# A minibinder along the strand edge of a CinA domain

The starting design was a 79-residue minibinder that lay against a β-strand and the neighbouring helices of its target, a bacterial CinA C-terminal domain-containing protein. All structures and outcomes here were computed, and none was measured at the bench.

Target sequence: MADPTAPVKDIAQLAQQHGFTVGAAESLTGGAISSALAQGEGAADWYHGTVVSYHKTVKFDLLGVTPGPVITERCAIEMAQGATRVLEADAVVSTTGAGGPDEEEGHPPGTVYVGVMVRGEVTCSKLELDGDPEEIVQEATQRSLELLLEQLRAATG

Starting design: SKKYELKKPLPPGKPPNSIVLAPGEVEVDGDEVIVKARGIEFTFPRDDVLSVNPDPKKPPVVFFAGDDAKAPKIRRLKR

Computed backbone of the complex, before any changes:
């Protein structure tokens, strides 16, 4: 299980200091990012929630992702954009990928796209993680929170 | 909040879809489950909802059906 204390502590501090509202859109991570963010200090003031869209139709219908393959940079970006609207959050991290044990959409397990949108600026990172499904989910969770923190710092630096 | 019985079996090996709104409230009213937060209402047909977290001390979590789920209706109460 990822340690939510390190990145979430700093995320909470920046959110409180700069007035960010924070949310997430998850797929393979299944609520782990949400659980970590909810534990952050003062979360009632800045954490607006999470959408877990494990199935494709929820990505398309709720988050407004363009129908098509979901283990893609485009899907991660669109999940983040959709969650910004649905959660009314100005800083959102999204994850989509192959959690394993089988490949998905032609991608080996551990292929994960992480989107981050902070006050209109969007980035996406591709991860190639090792391990069994549980290890992939744990690492994807940690790396997603770190990438969110990086973009929050960049927006305030 | 009312406790919900699971209406359909969850797909093997996968969690259901969910939405968490913090802070927020959940209400079950007839054929609808309504999640309210910050002047926004997300309305699910009751038949699409698998479970609602009943703990009033935590942000509400609505779990809803996989590929059969429809997107909730969204209503904003301020303009």
């Amino acid at each position: 299980m990822a340690d939510p204390t390190a990145p979430v502590k700093d995320i909470a501090q920046l959110a409180q200091q700069h007035g960010f509202t924070v949310g997430a859109a998850e797929s393979l991570t299944g609520g782990a990012i949400s659980s970590a963010l909810a534990q952050g200090e003062g979360a009632a003031d800045w954490y607006h929630g999470t959408v877990v869209s494990y199935h494709k139709t929820v990505k398309f219908d709720l988050l407004g992702v363009t129908p098509g393959p979901v283990i893609t940079e485009r899907c991660a970006i669109e999940m983040a954009q959709g969650a910004t609207r649905v959660l009314e959050a100005d800083a959102v991290v999204s994850t989509t990928g192959a959690g394993g044990p089988d490949e998905e959409e032609g991608h080996p397990p551990g292929t994960v796209y992480v989107g981050v949108m902070v006050r209109g600026e969007v980035t996406c990172s591709k991860l190639e993680l090792d391990g069994d499904p549980e290890e992939i989910v744990q690492e994807a969770t940690q790396r997603s929170l770190e990438l969110l923190l990086e973009q929050l710092r960049a927006a305030t630096g | 909040s009312k406790k919900y019985e699971l209406k359909k079996p969850l797909p093997p090996g996968k969690p259901p879809n969910s939405i968490v709104l913090a802070p927020g409230e959940v209400e079950v009213d007839g054929d609808e489950v309504i999640v309210k937060a910050r002047g926004i209402e997300f309305t699910f047909p009751r038949d699409d909802v698998l479970s609602v977290n009943p703990d009033p001390k935590k942000p509400p979590v609505v779990f809803f059906a996989g590929d059969d789920a429809k997107a909730p209706k969204i209503r904003r109460l301020k303009r």

Binder Ser18, Val20 and Ala22 paired backbone to backbone with target Val52, Thr50 and His48. Binder Asn17 hydrogen-bonded to the target's Tyr54–His55 loop at one end of this pairing, and binder Arg38 reached target His48 at the other. Alongside, binder Phe42, Phe64 and Pro72 rested on the target's helical Val86, Val58 and Leu62. In each round, a script chose mutations to the working design, the best one so far.

## The paired strand and its flanking loops

Round 1 introduced K14L and N17L. Binder Lys14 had leaned on target Tyr54, while binder Asn17 touched target Val58 and hydrogen-bonded to the Tyr54–His55 backbone and the His55 side chain. Predicted association was disfavored relative to the starting design, which stayed in place. No reliable pose emerged. Leucine cannot replace an amide's hydrogen bonds, a plausible cost, though K14L may have contributed.

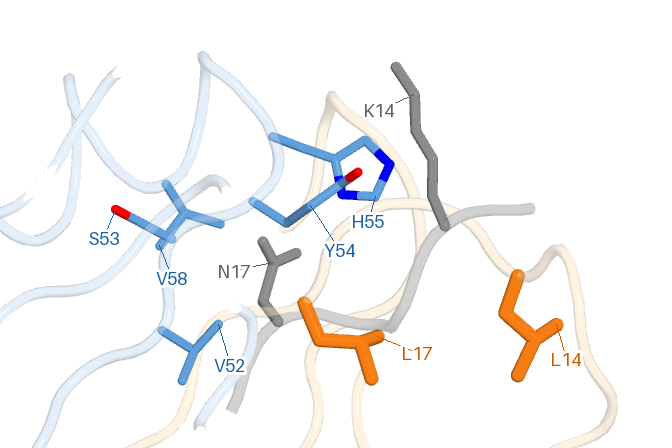
N17L and K14L laid onto the earlier pose near target Tyr54, His55 and Val58, with old side chains gray, new ones orange and target residues blue. Throughout, dashed lines are the polar contacts of just the one model drawn; the discussion ignores those that don't recur across predictions.

Round 2 paired S18D with P23Q. Binder Ser18 had bonded to target Val52 through its backbone, and binder Pro23 grazed target Ala44. The variant was a weaker predicted binder and was dropped. Its placement was uncertain, but a carboxylate beside a valine could be costly to strip of water.

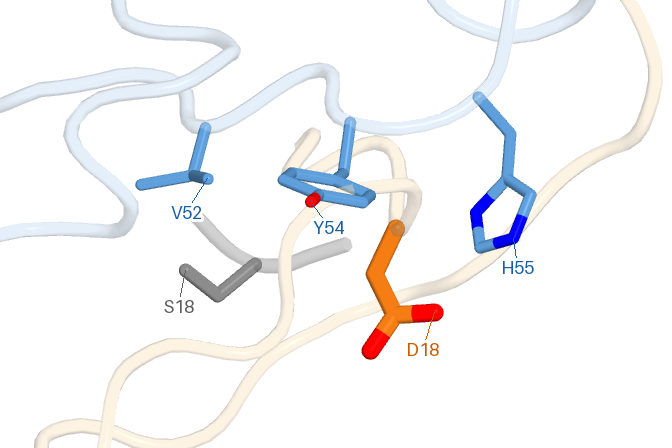
S18D laid onto the earlier pose, with target Val52, Tyr54 and His55.

Round 3 made P15K and P54A in binder loops. Binder Pro15 had rested on target Tyr54, whereas binder Pro54 had no lasting contact. The computed binding outlook was positive, and both mutations were kept. Binder Lys15 still lay against the tyrosine, and Ala54 remained out of contact. Removing a proline may have eased either loop, but the contacts did not explain the gain.

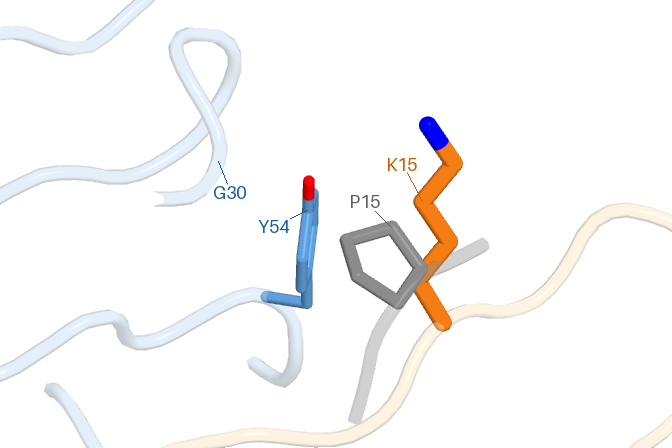
P15K with target Gly30 and Tyr54.

Round 4 put S18I and I19L into the paired strand, where binder Ser18 bonded to target Val52 and binder Ile19 lay against target Val51. Under these mutations, modelled binding was better, and both were carried forward. Binder Ile18 kept the backbone bond and added packing against target Val52, while binder Leu19 only brushed target Thr50 and Val51. Binder Asn17 gained packing on target His55 as binder Asp67 lost it, and binder Arg38 lost a salt bridge to target Glu88. Isoleucine suits both a strand and a valine neighbour, making it the likelier contributor, although it was not tested alone.

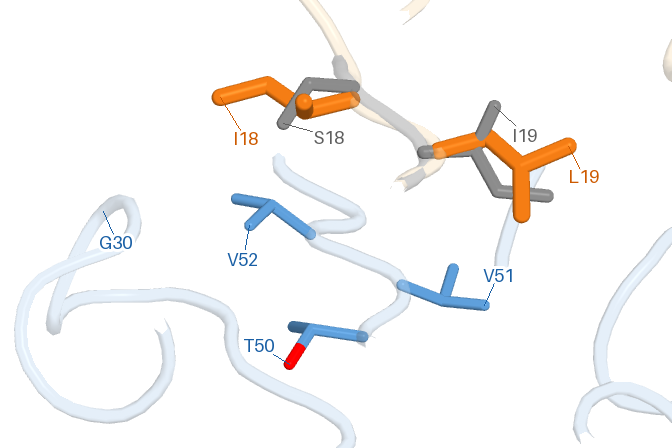
S18I and I19L with target Thr50, Val51 and Val52.

## The strand edge and the adjoining helices

Round 5 combined I40V and F64L. Binder Ile40 had pressed against target Glu88, and binder Phe64 against target Val58. The prediction classed the pair as strongly affinity-reducing, and it was discarded. The binder could not be placed with confidence. Both side chains became smaller, so either may have left the interface underfilled.

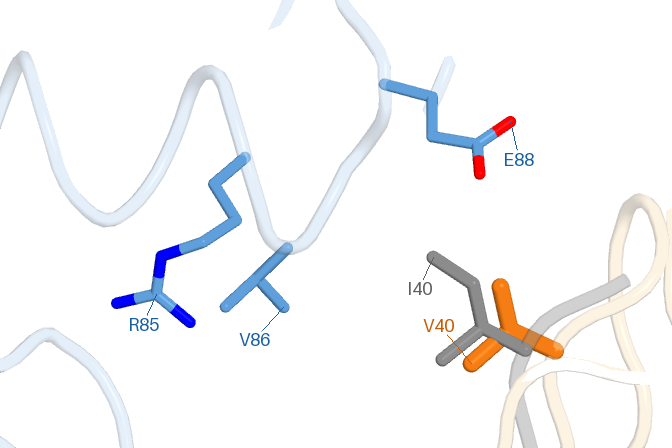
I40V with target Arg85, Val86 and Glu88.

Round 6 tried I18Y and A69D. Binder Ile18 had both bonded to and packed against target Val52, while binder Ala69, in a loop, skimmed target Thr57. The pair seemed to hurt predicted binding badly and was not kept. Binder Tyr18 preserved the isoleucine's contacts, but Asp69 had no steady partner, and binder Ala71 came off target Leu62. The ring may have been too bulky, or the new charge may have displaced the loop.

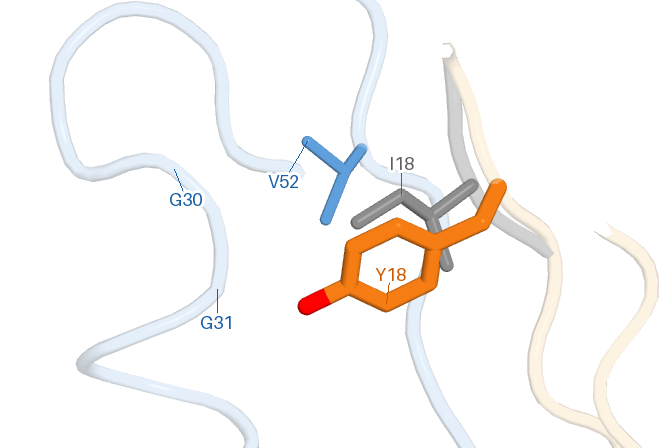
I18Y with target Gly30, Gly31 and Val52.

Round 7 brought V20H and F42L. Binder Val20 had covered target Gly49 while pairing with Thr50, and binder Phe42 spanned target Leu62 and Val86. Computed association was less favorable, so the working design stood. Binder His20 kept the backbone bond and leaned on target Tyr47, but binder Leu42 scarcely reached the phenylalanine's partners. Other contacts shifted both ways: binder Arg79, for instance, gained a salt bridge to target Glu88, while binder Arg38 lost its bond to the target's His48 backbone. The gains perhaps could not repay thinner hydrophobic packing.

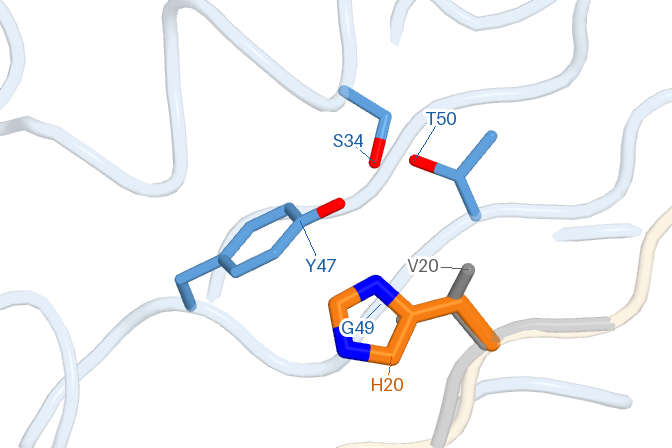
V20H with target Ser34, Tyr47, Gly49 and Thr50.

## The binder's loops and outer surface

Round 8 made K7N and R46K, at binder loop positions with no persistent target contact. This variant was a stronger predicted binder and became the working design. Neither new residue engaged the target, so the contacts offered no explanation.

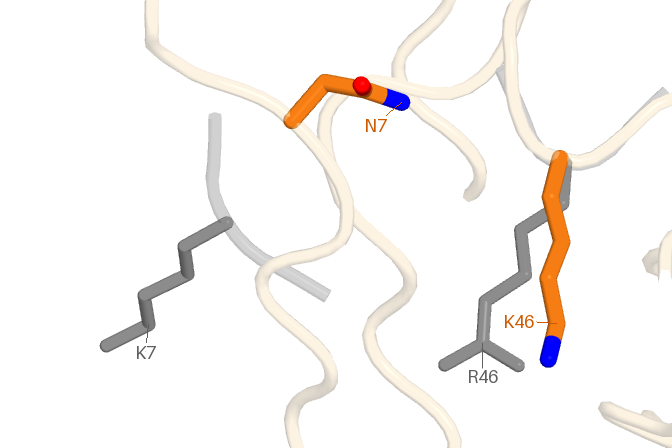
K7N and R46K, with the old binder laid onto the new pose and no target residue near enough to draw.

Round 9 combined D67A and P72D. Binder Asp67 had lightly touched target His55, and binder Pro72 sat on target Leu62. The modelled binding outlook was strongly negative, and the pair was set aside. Binder Ala67 now met target Thr57, but binder Asp72 held no contact. Binder Arg38 lost its hydrogen bonds to target His48 and replaced binder Arg76 in the salt bridge with target Glu88. Aspartate is a poor partner for leucine, which may have started this rearrangement.

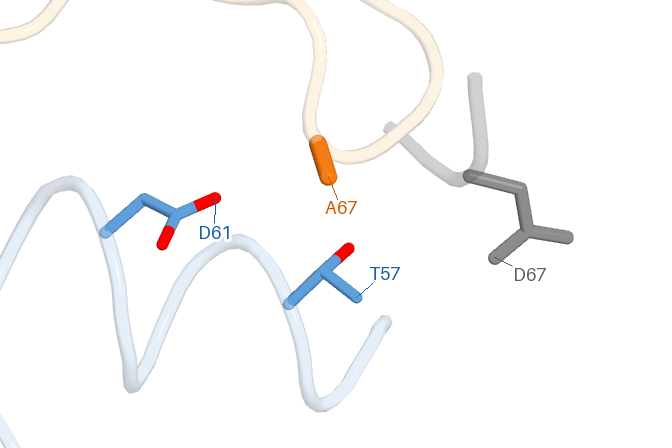
D67A with target Thr57 and Asp61, the old binder laid onto the new pose.

Round 10 tested K15F and D67E. Binder Lys15 had lain along target Tyr54, with binder Asp67 just reaching target His55. Under these mutations, predicted binding was worse, and neither was retained. Binder Phe15 and Glu67 made much the same contacts as their predecessors, leaving the loss unexplained.

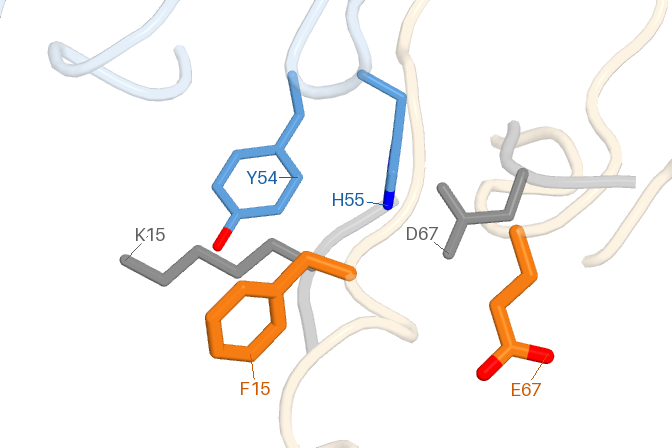
K15F and D67E with target Tyr54 and His55.

Round 11 introduced E27T and A69M. Binder Glu27, on a strand, had no regular target partner, and binder Ala69 grazed target Thr57. The pair was computed to be affinity-reducing and was dropped. Binder Thr27 stayed clear of the target, and Met69 still only grazed the threonine despite its length. The contacts showed no clear cause.

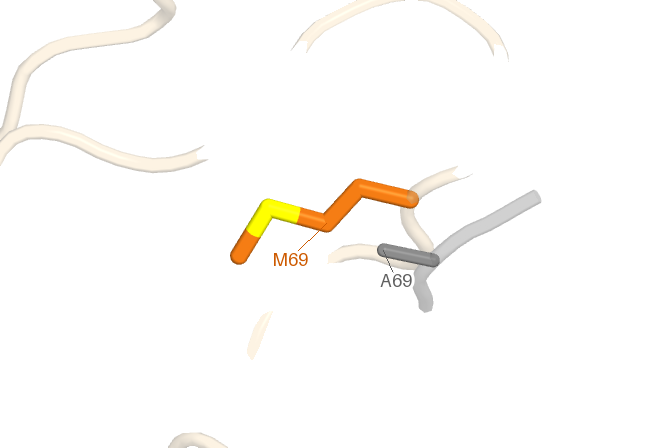
A69M, with no target residue close enough to draw.

## The strand ends and the hydrophobic face

Round 12 placed N17Y and L21V in the paired strand. Binder Asn17 had hydrogen-bonded to the target's Tyr54–His55 loop and touched its Val58, while binder Leu21 brushed target His48 and Leu87. The mutations seemed to damage modelled binding severely and were rejected. No dependable pose was found. As with leucine in round 1, losing the small amide probably mattered, though each time another mutation came with it.

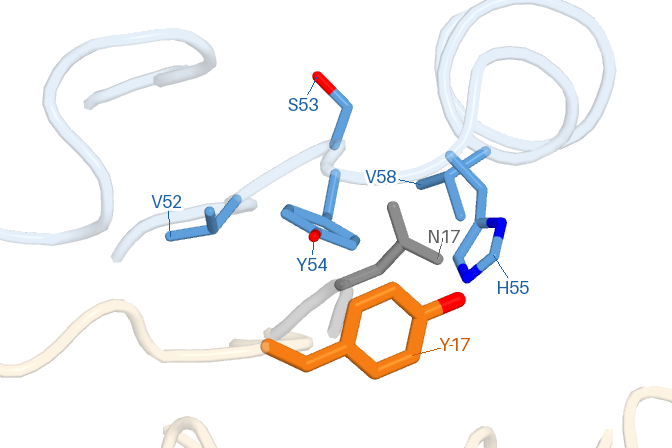
N17Y with target Ser53, Tyr54, His55 and Val58.

Round 13 made P23G, in the binder loop after the paired strand, and V28I, in the next strand. Neither old residue had steadily touched the target. Predicted association was favored over the working design, and both were adopted. The new residues also stayed out of contact, but binder Val20 gained packing on target Thr50 and binder Ile40 on target Val86. Binder Arg76 also came near the like charge of target Arg85. The binder may have settled more snugly, an indirect effect attributable to either mutation.

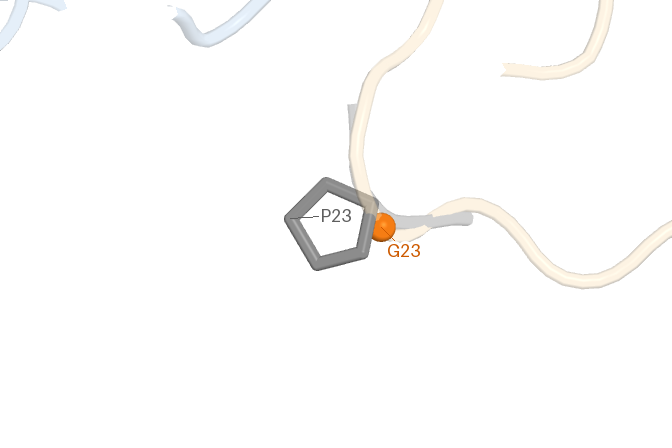
P23G, with no target residue within drawing range.

Round 14 paired L21S with G66L. Binder Leu21 had made glancing contact with target His48 and Leu87, as had the binder's loop residue Gly66 with target His55 and Thr57. The variant was a far weaker predicted binder and was discarded. With no trustworthy pose, the cause was open: serine may have removed useful hydrophobic bulk, or leucine may not have fitted where glycine did.

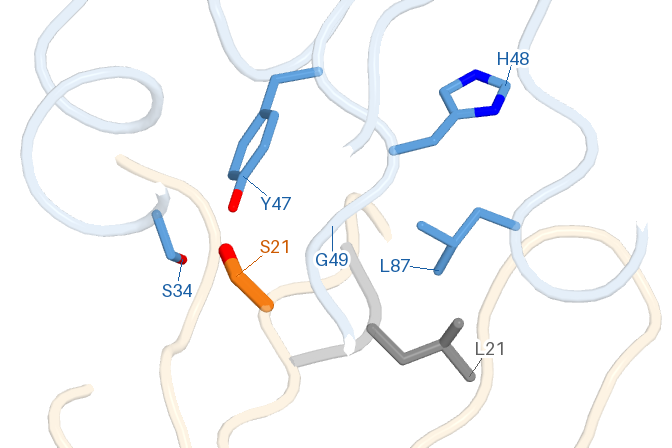
L21S with target Tyr47, His48 and Leu87.

Round 15 put I40E and F42D on one binder strand. Binder Ile40 had packed against target Val86 and Glu88, and binder Phe42 against target Leu62 and Val86. The computed binding outlook was sharply negative, and the working design was unchanged. No convincing placement emerged. The carboxylates would presumably have faced a greasy patch, with repulsion from target Glu88 besides.

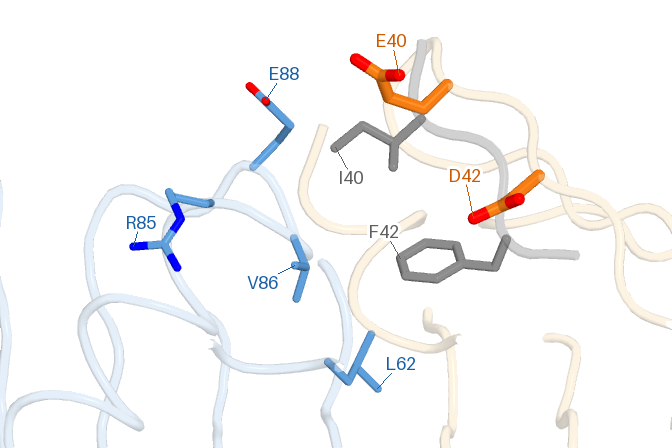
I40E and F42D laid onto the earlier pose, with target Leu62, Arg85, Val86 and Glu88.

Round 16 combined A22L and F64H. Binder Ala22 had paired with and leaned on target His48, while binder Phe64 covered target Val58. Under these mutations, predicted binding was far worse, and neither was kept. Binder Leu22 retained the alanine's contacts and added target Tyr47, but binder His64 left target Val58 and only skimmed His55. Binder Asn17 lost its bond to the target's His55 side chain, and binder Val20 came off target Gly49. Together with round 5, this suggested a need for a large nonpolar ring at binder position 64, though neither round isolated it.

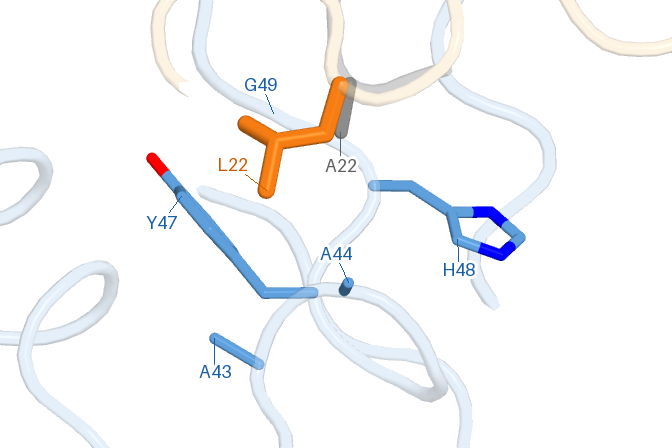
A22L with target Ala44, Tyr47 and His48.

## The interface as a whole

The best design was the one from round 13, carrying K7N, P15K, S18I, I19L, P23G, V28I, R46K and P54A. It was predicted to bind far better than the start, with a confidently modelled interface.

Final design: SKKYELNKPLPPGKKPNILVLAGGEVEIDGDEVIVKARGIEFTFPKDDVLSVNADPKKPPVVFFAGDDAKAPKIRRLKR

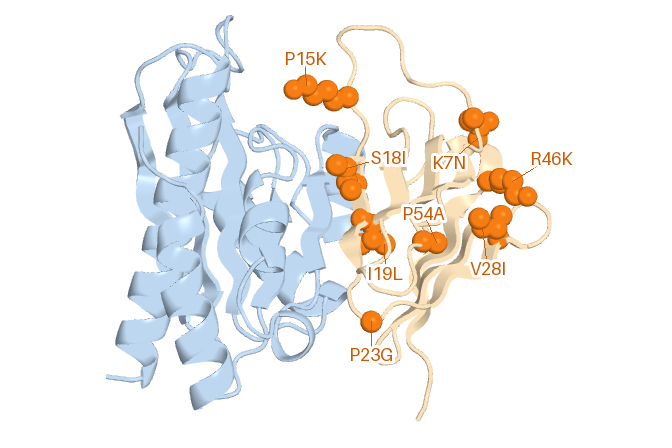
The final complex, with the target pale blue, the binder pale orange and side chains that differ from the start as orange spheres.

The predictions favored a binder whose backbone paired with target His48, Thr50 and Val52, using compact nonpolar residues: Ala22, Val20 and Ile18 on the binder side. They favored keeping polar anchors at the ends, binder Asn17 at the target's Tyr54–His55 loop and binder Arg38 at target His48. Over target Val58, Leu62 and Val86, they preferred the hydrophobic cover of binder Phe64, Phe42, Ile40 and Pro72, with binder Arg76 meeting target Glu88 at the rim.

Mutations always came in pairs, so these assignments remained inferences, and several gains came from positions without direct contact. Within those limits, the predictions favored avoiding acidic side chains against the target's nonpolar residues, bulky replacements along the paired strand, and smaller or more polar substitutes for the interface phenylalanines.